Client: How does this nanobody sit on its target, a HicB-like antitoxin domain protein from Methylomicrobium?

Target sequence: MRYLAIIEPAHNGFTAYSPDLPVCSVNSLTEEKAAEALKEALKRHIKKMKQGGLETPQSYCKTTVIEITF

Starting nanobody: QVQLQESGGGLVQTGGSLRLSCKASGRTFSINLMAWSRQAPGKQREFVASILVRSGHTYYSGSVKGRFTVSRDNAKETVYLQMNDLKPEDSAVYYCAAVGIEYYGGESDLSIYWGRGTQVTVSS

In silico complex, binder last:
Amino acid sequence: MRYLAIIEPAHNGFTAYSPDLPVCSVNSLTEEKAAEALKEALKRHIKKMKQGGLETPQSYCKTTVIEITF
Amino acid sequence: QVQLQESGGGLVQTGGSLRLSCKASGRTFSINLMAWSRQAPGKQREFVASILVRSGHTYYSGSVKGRFTVSRDNAKETVYLQMNDLKPEDSAVYYCAAVGIEYYGGESDLSIYWGRGTQVTVSS
């Protein structure tokens, strides 16, 4: 199971979330720690949803690079 | 605090259609995902369909894909389930669910809110 992760700079660290399942965001001092924290948070939340009788969406988000010329 | 109220259930013949509604009230701005599950007598509650509130992306169980459509009216805080080509095995109490997010000290926590359910009965 794979989800896209977005890691953004924030005050004194980084924020991470997944647009495929935007049910949480996390903050950490480094990009690596933010990605690790997001992974653990998503595992916990997916487990809670499944125990409640819900399924999570499959990953559907894609990335691309758009060049803008003026 | 989120409250959910389903409506639209009833009796329908095989091959027929029904549309369920679920209105959310209370602190609805925290809801990120809304879903439908169902439970037949003597069986476990099973997932039917979900929709992400922000993107509108939908997800379906294999048993209903192609026959059911989940949608949401953000202005009315209402999620719908259009059920077409209904079969006797679709008979169940249908429950609406909402998934909300709460933050605690830089960590998030997930809450699941459930409606009371609406009965759908599909006759042969």

Consultant: All structures and outcomes here are computed, with nothing measured at the bench. Numbering runs sequentially along each chain, without an antibody scheme.

The binder's CDR3 lies against a target helix and a neighbouring loop. Its Leu110 packs on the target's Val23, His45, Lys48 and Met49, and its Asp109 forms a salt bridge with that lysine. CDR2 covers the target's Pro22, Pro57 and Tyr60, while framework residues Phe47 and Trp114 rest on the target's Leu54.

Client: What happens if we change the binder's His57 to Thr, Tyr103 to His, Asp109 to Trp and Leu110 to Ser?

Consultant: That is predicted to be very damaging, and no reliable pose emerges. In the starting design, CDR2's His57 lies on target Tyr60, while CDR3's Tyr103 only grazes target Ser25. Losing both the Asp109 salt bridge and the greasy Leu110 side chain could be costly, but the changes cannot be judged separately.

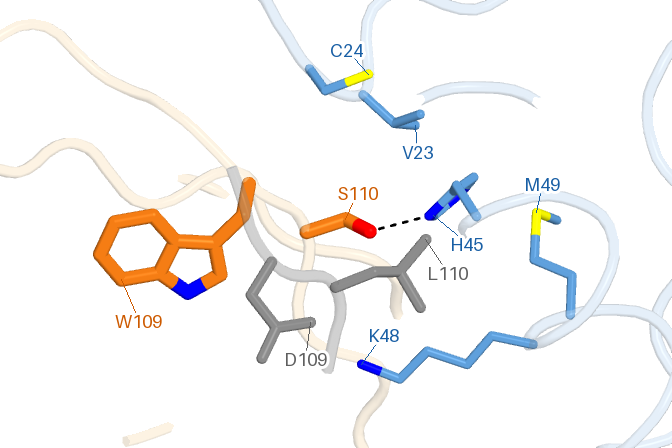
Binder Leu110 to Ser and Asp109 to Trp near target His45, Lys48 and Met49, with old side chains gray, new ones orange and target residues blue. Dashes in these pictures mark polar contacts in a single prediction; the description keeps to bonds found in a majority of the models.

Client: And Tyr103 to Asn alone?

Consultant: It is predicted to be neutral. Asparagine makes no lasting contact, but the tyrosine hardly reaches target Ser25, so there seems little to lose. The starting design remains the current lead.

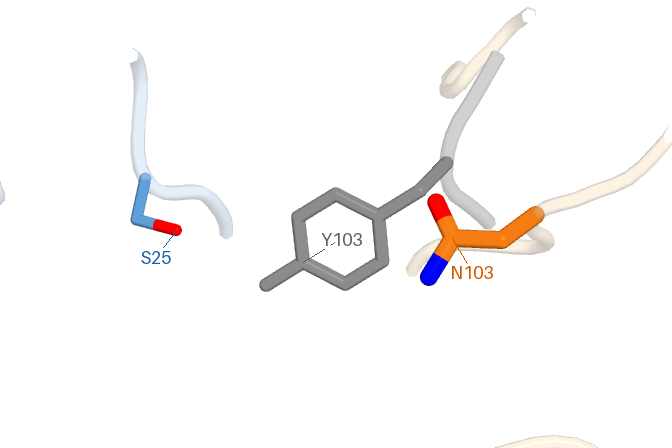
Binder Tyr103 to Asn beside target Ser25.

Client: What about Tyr59 to Arg with Tyr103 to His?

Consultant: The candidate ranks worse, with an uncertain pose. Tyr59 in CDR2 lies against target Pro57 and Gln58, and aromatic rings generally pair well with proline. Since position 103 has little contact here, the arginine is the likelier cause, though that is an inference.

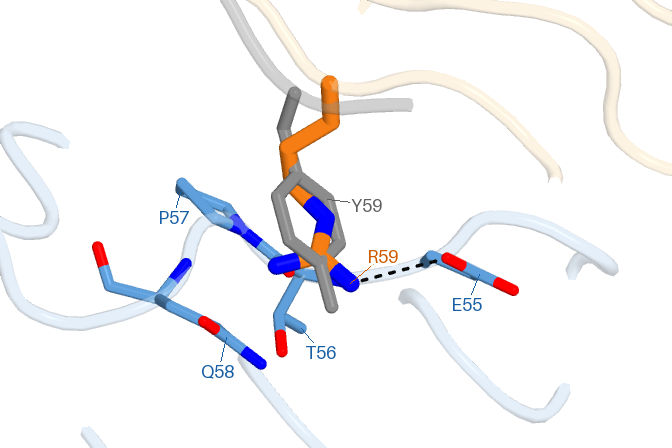
Binder Tyr59 to Arg near target Thr56, Pro57 and Gln58.

Client: How do Leu52 to Ile and Gly100 to Ser fare?

Consultant: They are predicted to be advantageous, and this becomes the current lead. In CDR2, isoleucine covers target Pro22, Pro57 and Tyr60 just as leucine does; CDR3 position 100 has no steady contact either way. Elsewhere, binder Arg54, Ile101 and Tyr103 gain packing on target Pro22, His45 and Cys24 respectively, while some contacts lapse, including binder Leu110 on target Val23. The loops may settle differently, but neither change can take sole credit.

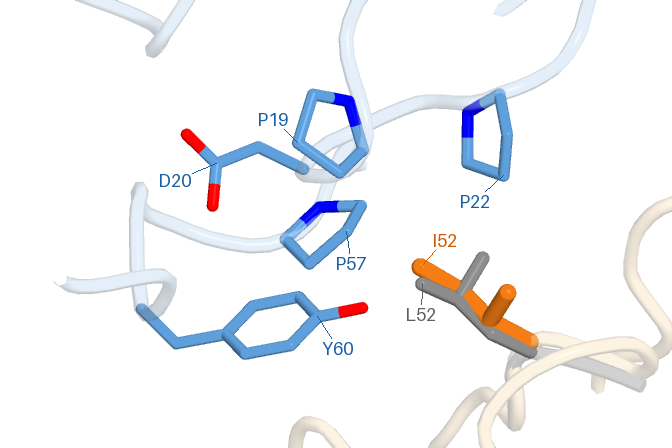
Binder Leu52 to Ile among target Pro22, Pro57 and Tyr60.

Client: What does Leu110 to Phe do?

Consultant: This candidate is predicted to bind more weakly. The ring keeps leucine's packing on target His45, Lys48 and Met49, and the backbone hydrogen bond to that lysine survives. Although new hydrogen bonds appear elsewhere, binder Asn32, Leu33 and Arg54 lose packing, suggesting that the extra bulk unsettles the fit.

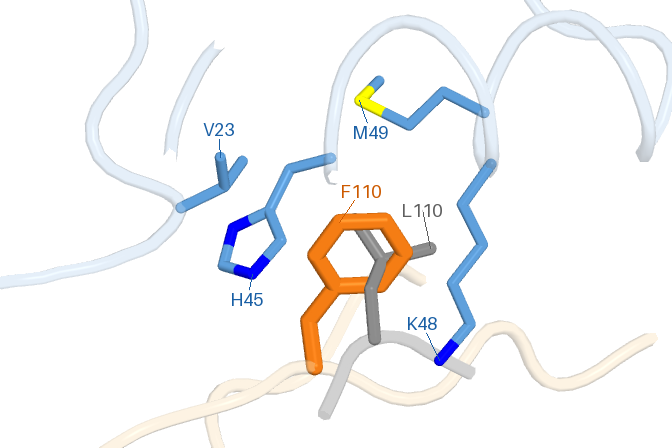
Binder Leu110 to Phe against target His45, Lys48 and Met49.

Client: And Asp109 to Ser?

Consultant: That is predicted to be deleterious. The salt bridge to target Lys48 disappears, and serine merely brushes target His45. With nothing else changed, this is good evidence that a negative charge suits this spot beside the helix.

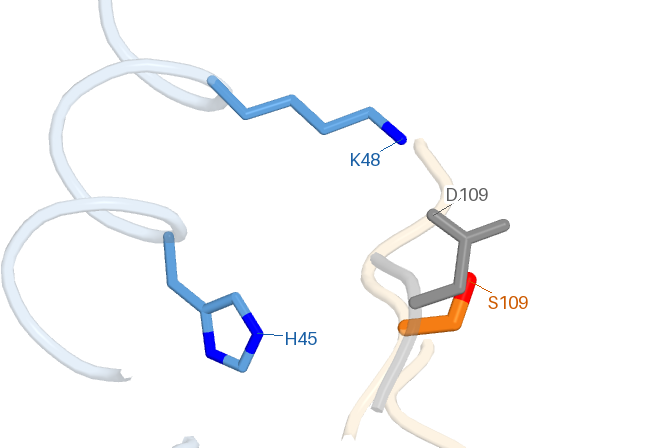
Binder Asp109 to Ser near target His45 and Lys48.

Client: Suppose we combine Ala35 to Arg with Ser108 to Val?

Consultant: The pair ranks far worse and cannot be placed with confidence. In the current lead, CDR3's Ser108 hydrogen bonds to target His45 and, through its backbone, to target Arg44. Valine lacks the hydroxyl, while arginine brings bulk and charge where CDR1's Ala35 just reaches the hydrophobic target Leu54. Either could be responsible.

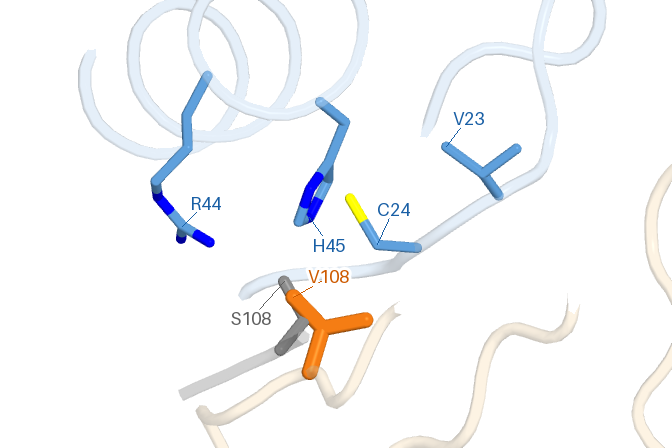
Binder Ser108 to Val, overlaid on the earlier design's pose, near target Arg44 and His45.

Client: What about Asn32 to Arg?

Consultant: It is predicted to be strongly beneficial, so the current lead now carries it. This CDR1 asparagine packs on target Val23 and hydrogen bonds to its backbone; arginine keeps only the packing. The gain belongs to this change, yet the contacts do not explain it.

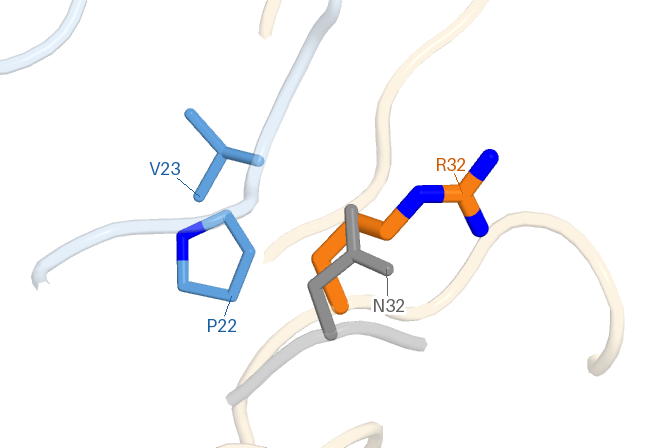
Binder Asn32 to Arg beside target Pro22 and Val23.

Client: How about Leu33 to Asn, Tyr59 to His, Leu110 to Trp and Ile112 to Met?

Consultant: Together they are predicted to be very harmful, leaving no dependable pose. In the current lead, binder Leu33, Leu110 and Ile112 surround target Met49, and binder Tyr59 lies along the target's Thr56 to Gln58 stretch. Polarity at 33 or crowding at 110 could spoil the hydrophobic cluster, but no culprit is isolated.

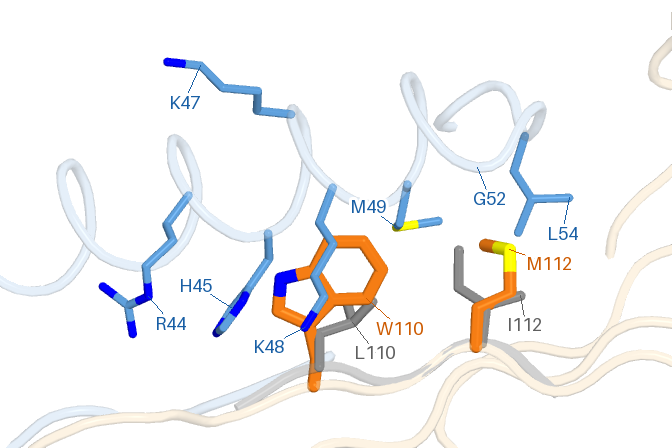
Binder Leu110 to Trp and Ile112 to Met, overlaid on the earlier design's pose, near target Lys48, Met49 and Leu54.

Client: And Leu33 to Ile with Tyr103 to Ser?

Consultant: These are predicted to be tolerated, with no clear gain, so the current lead stands. Isoleucine in CDR1 stays on target Met49 and also reaches target Val23. Serine gives up the tyrosine's packing on target Cys24 and its hydrogen bond to the target's Ser25 backbone. Gains and losses may roughly cancel.

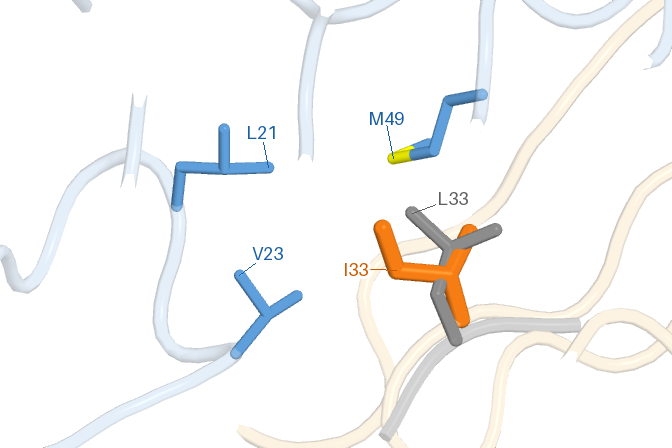
Binder Leu33 to Ile near target Leu21, Val23 and Met49.

Client: What if Tyr103 to Ser comes with Leu110 to Asn?

Consultant: The combination is predicted to be harmless, though no improvement, and is not kept. Asparagine loses leucine's hold on the target helix, and serine only skims target Ser25. However, the pose shifts, with binder Arg32 moving from target Val23 to Pro22. That may compensate, so it does not show that Leu110 is dispensable in the original pose.

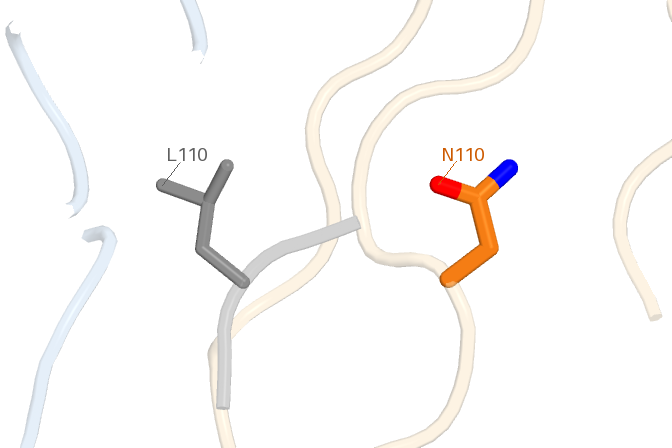
Binder Leu110 to Asn, with the old binder overlaid on the new pose and no target residue close enough to draw.

Client: How do Val99 to Gly and Ile101 to Asn compare?

Consultant: They rank much worse, without a trustworthy pose. In the current lead's CDR3, Ile101 packs on target Val23 and His45, and Val99 lightly touches target Met49 and Leu54. Both changes strip hydrophobic surface, and glycine may also loosen the loop.

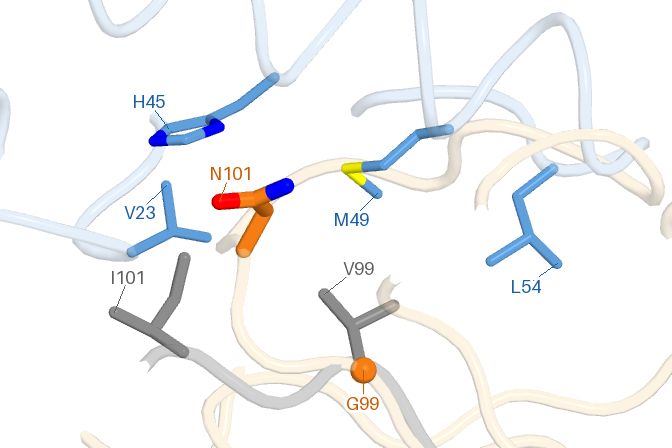
Binder Ile101 to Asn and Val99 to Gly, overlaid on the earlier design's pose, near target Val23, His45, Met49 and Leu54.

Client: And Ile52 to Ser plus Tyr59 to Glu?

Consultant: Binding is predicted to be much weaker. Isoleucine covers target Pro22 and Pro57, whereas serine leaves the former and scarcely meets the latter. Glutamate still packs on target Pro57 and Gln58, adding a hydrogen bond to the glutamine's backbone, but binder Arg32 and Leu33 lose their hold on target Val23 and Met49. This proline-rich surface seems to prefer nonpolar cover.

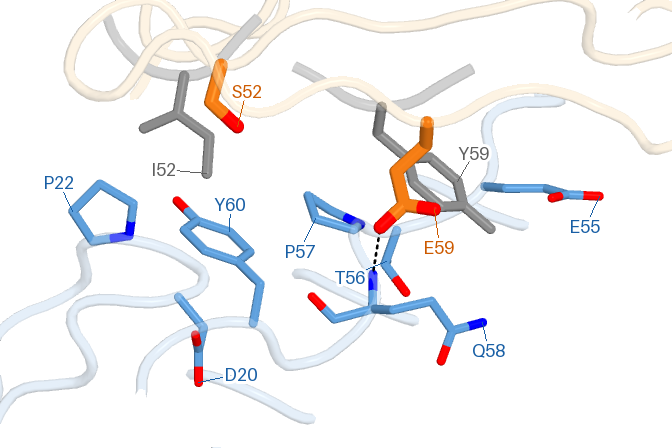
Binder Tyr59 to Glu and Ile52 to Ser near target Pro22, Pro57, Gln58 and Tyr60.

Client: What does Tyr103 to Ser do by itself?

Consultant: Alone, it ranks worse. Its contacts with target Cys24 and Ser25 vanish, and binder Arg54, Ile101 and Ser108 each lose an interaction too. The ring apparently matters more now that it engages the target, which suggests that its partner changes offset a cost in the earlier pairs.

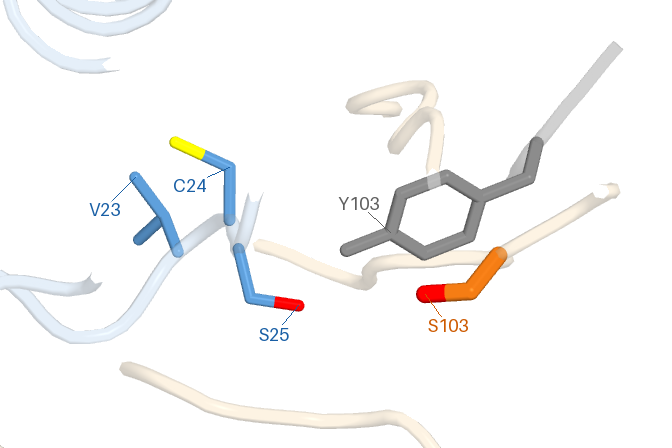
Binder Tyr103 to Ser beside target Cys24 and Ser25.

Client: And Leu33 to Phe?

Consultant: That is predicted to be severely damaging. Phenylalanine still packs on target Met49, and only binder Tyr59's contact with target Gln58 goes, which hardly explains so large a drop. Since isoleucine is accommodated here, the ring may simply be too big.

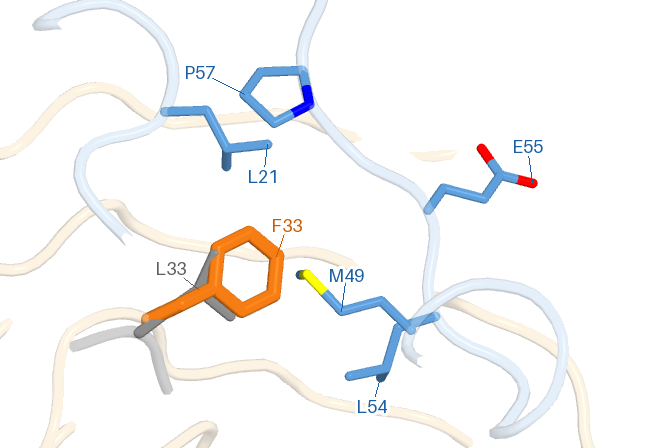
Binder Leu33 to Phe near target Met49, Leu54 and Pro57.

Client: What about Arg54 to Asn, His57 to Asp, Ile101 to Val and Tyr103 to Asn?

Consultant: This candidate ranks far below the current lead, and its pose is unresolved. Binder Arg54 and His57 normally cover target Pro22 and Tyr60, while binder Ile101 and Tyr103 cover target Val23 and Cys24. Every replacement is smaller, so packing may thin across both CDR2 and CDR3.

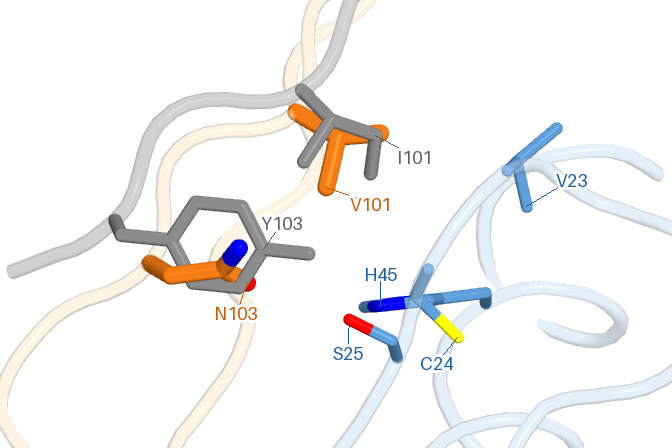
Binder Ile101 to Val and Tyr103 to Asn near target Val23, Cys24, Ser25 and His45.

Client: And Leu33 to Ile, Ala35 to Asn, Ser55 to Gly and Tyr103 to Ser?

Consultant: The set is predicted to be helpful and becomes the current lead. Isoleucine keeps target Met49, and asparagine packs on target Leu54, which alanine only grazes. Binder Tyr59 gains packing and a backbone hydrogen bond with target Glu55. Glycine drops CDR2's hydrogen bond to target Tyr60, and Ser103 has no steady contact. Because the changes at 33 and 103 are neutral as a pair, the gain probably involves 35, 55 or both.

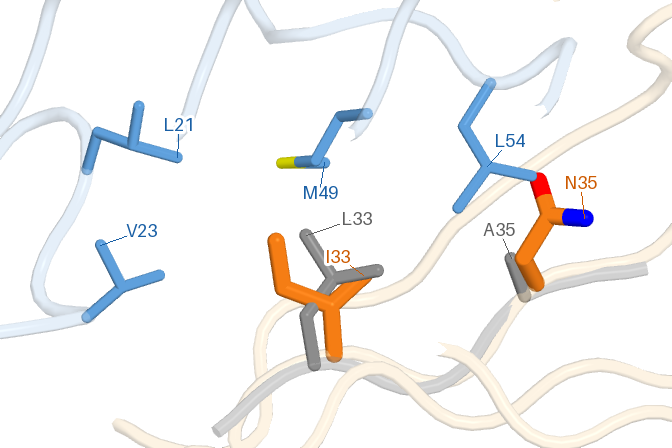
Binder Leu33 to Ile and Ala35 to Asn near target Val23, Met49 and Leu54.

Client: How about Asn35 to Leu, Ile52 to Leu, Leu110 to Trp and Ile112 to Gly?

Consultant: They are predicted to be highly deleterious, with no convincing pose. Binder Asn35 and Ile112 both rest on target Leu54, so glycine removes part of that cover, while tryptophan may crowd the target helix. Leucine at 52 fits the starting design's proline patch, making it a less likely cause, though none is isolated.

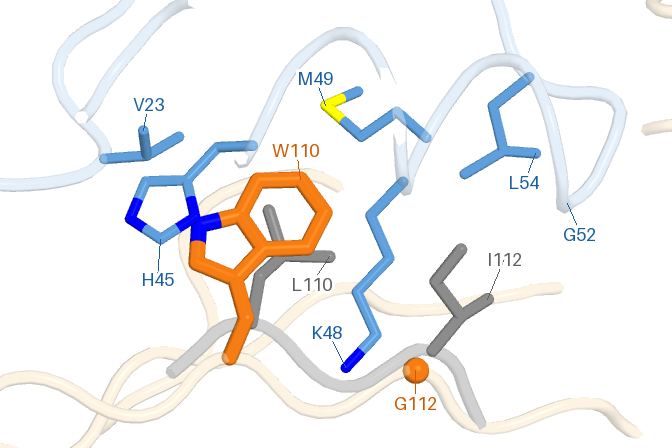
Binder Leu110 to Trp and Ile112 to Gly, overlaid on the earlier design's pose, near target Lys48, Met49 and Leu54.

Client: Which design comes out best overall?

Consultant: The one carrying Asn32 to Arg, Leu33 to Ile, Ala35 to Asn, Leu52 to Ile, Ser55 to Gly, Gly100 to Ser and Tyr103 to Ser. It ranks far better than the start, with a confidently predicted interface.

Final nanobody: QVQLQESGGGLVQTGGSLRLSCKASGRTFSIRIMNWSRQAPGKQREFVASIIVRGGHTYYSGSVKGRFTVSRDNAKETVYLQMNDLKPEDSAVYYCAAVSIESYGGESDLSIYWGRGTQVTVSS

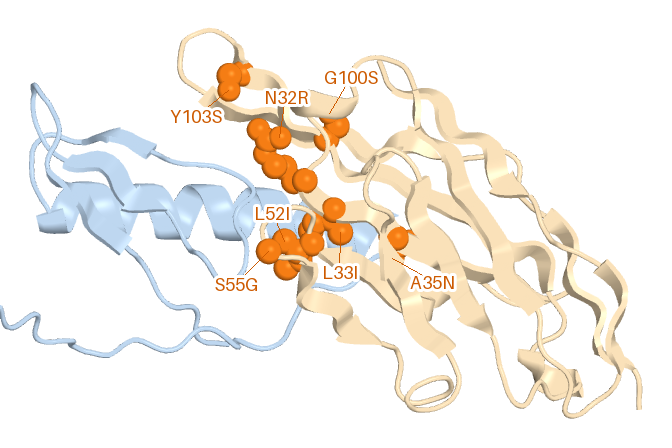
The whole final complex, with the target pale blue, the binder pale orange and side chains that differ from the start as orange spheres.

Client: So what does this target want from a binder?

Consultant: The predictions favor closely fitted hydrophobic cover with a few polar anchors. On the target helix, that means binder Leu110 and an aliphatic residue at 33 around target Met49, an acid at 109 for target Lys48, and probably Ser108 for target His45. Target Val23 is met by binder Ile101 and Arg32, the clearest single gain. Target Leu54 is enclosed by binder Asn35, Ile112 and Trp114. The target's Pro22, Pro57 and Tyr60 patch suits binder Ile52 and Tyr59, flanked by Arg54 and His57.

They disfavor aromatic bulk at binder positions 33 and 110, losing the charge at 109, and removing Tyr103 on its own once it engages the target. Polar replacements at 52, 59 and 101 also look risky, although that evidence comes only from combined changes.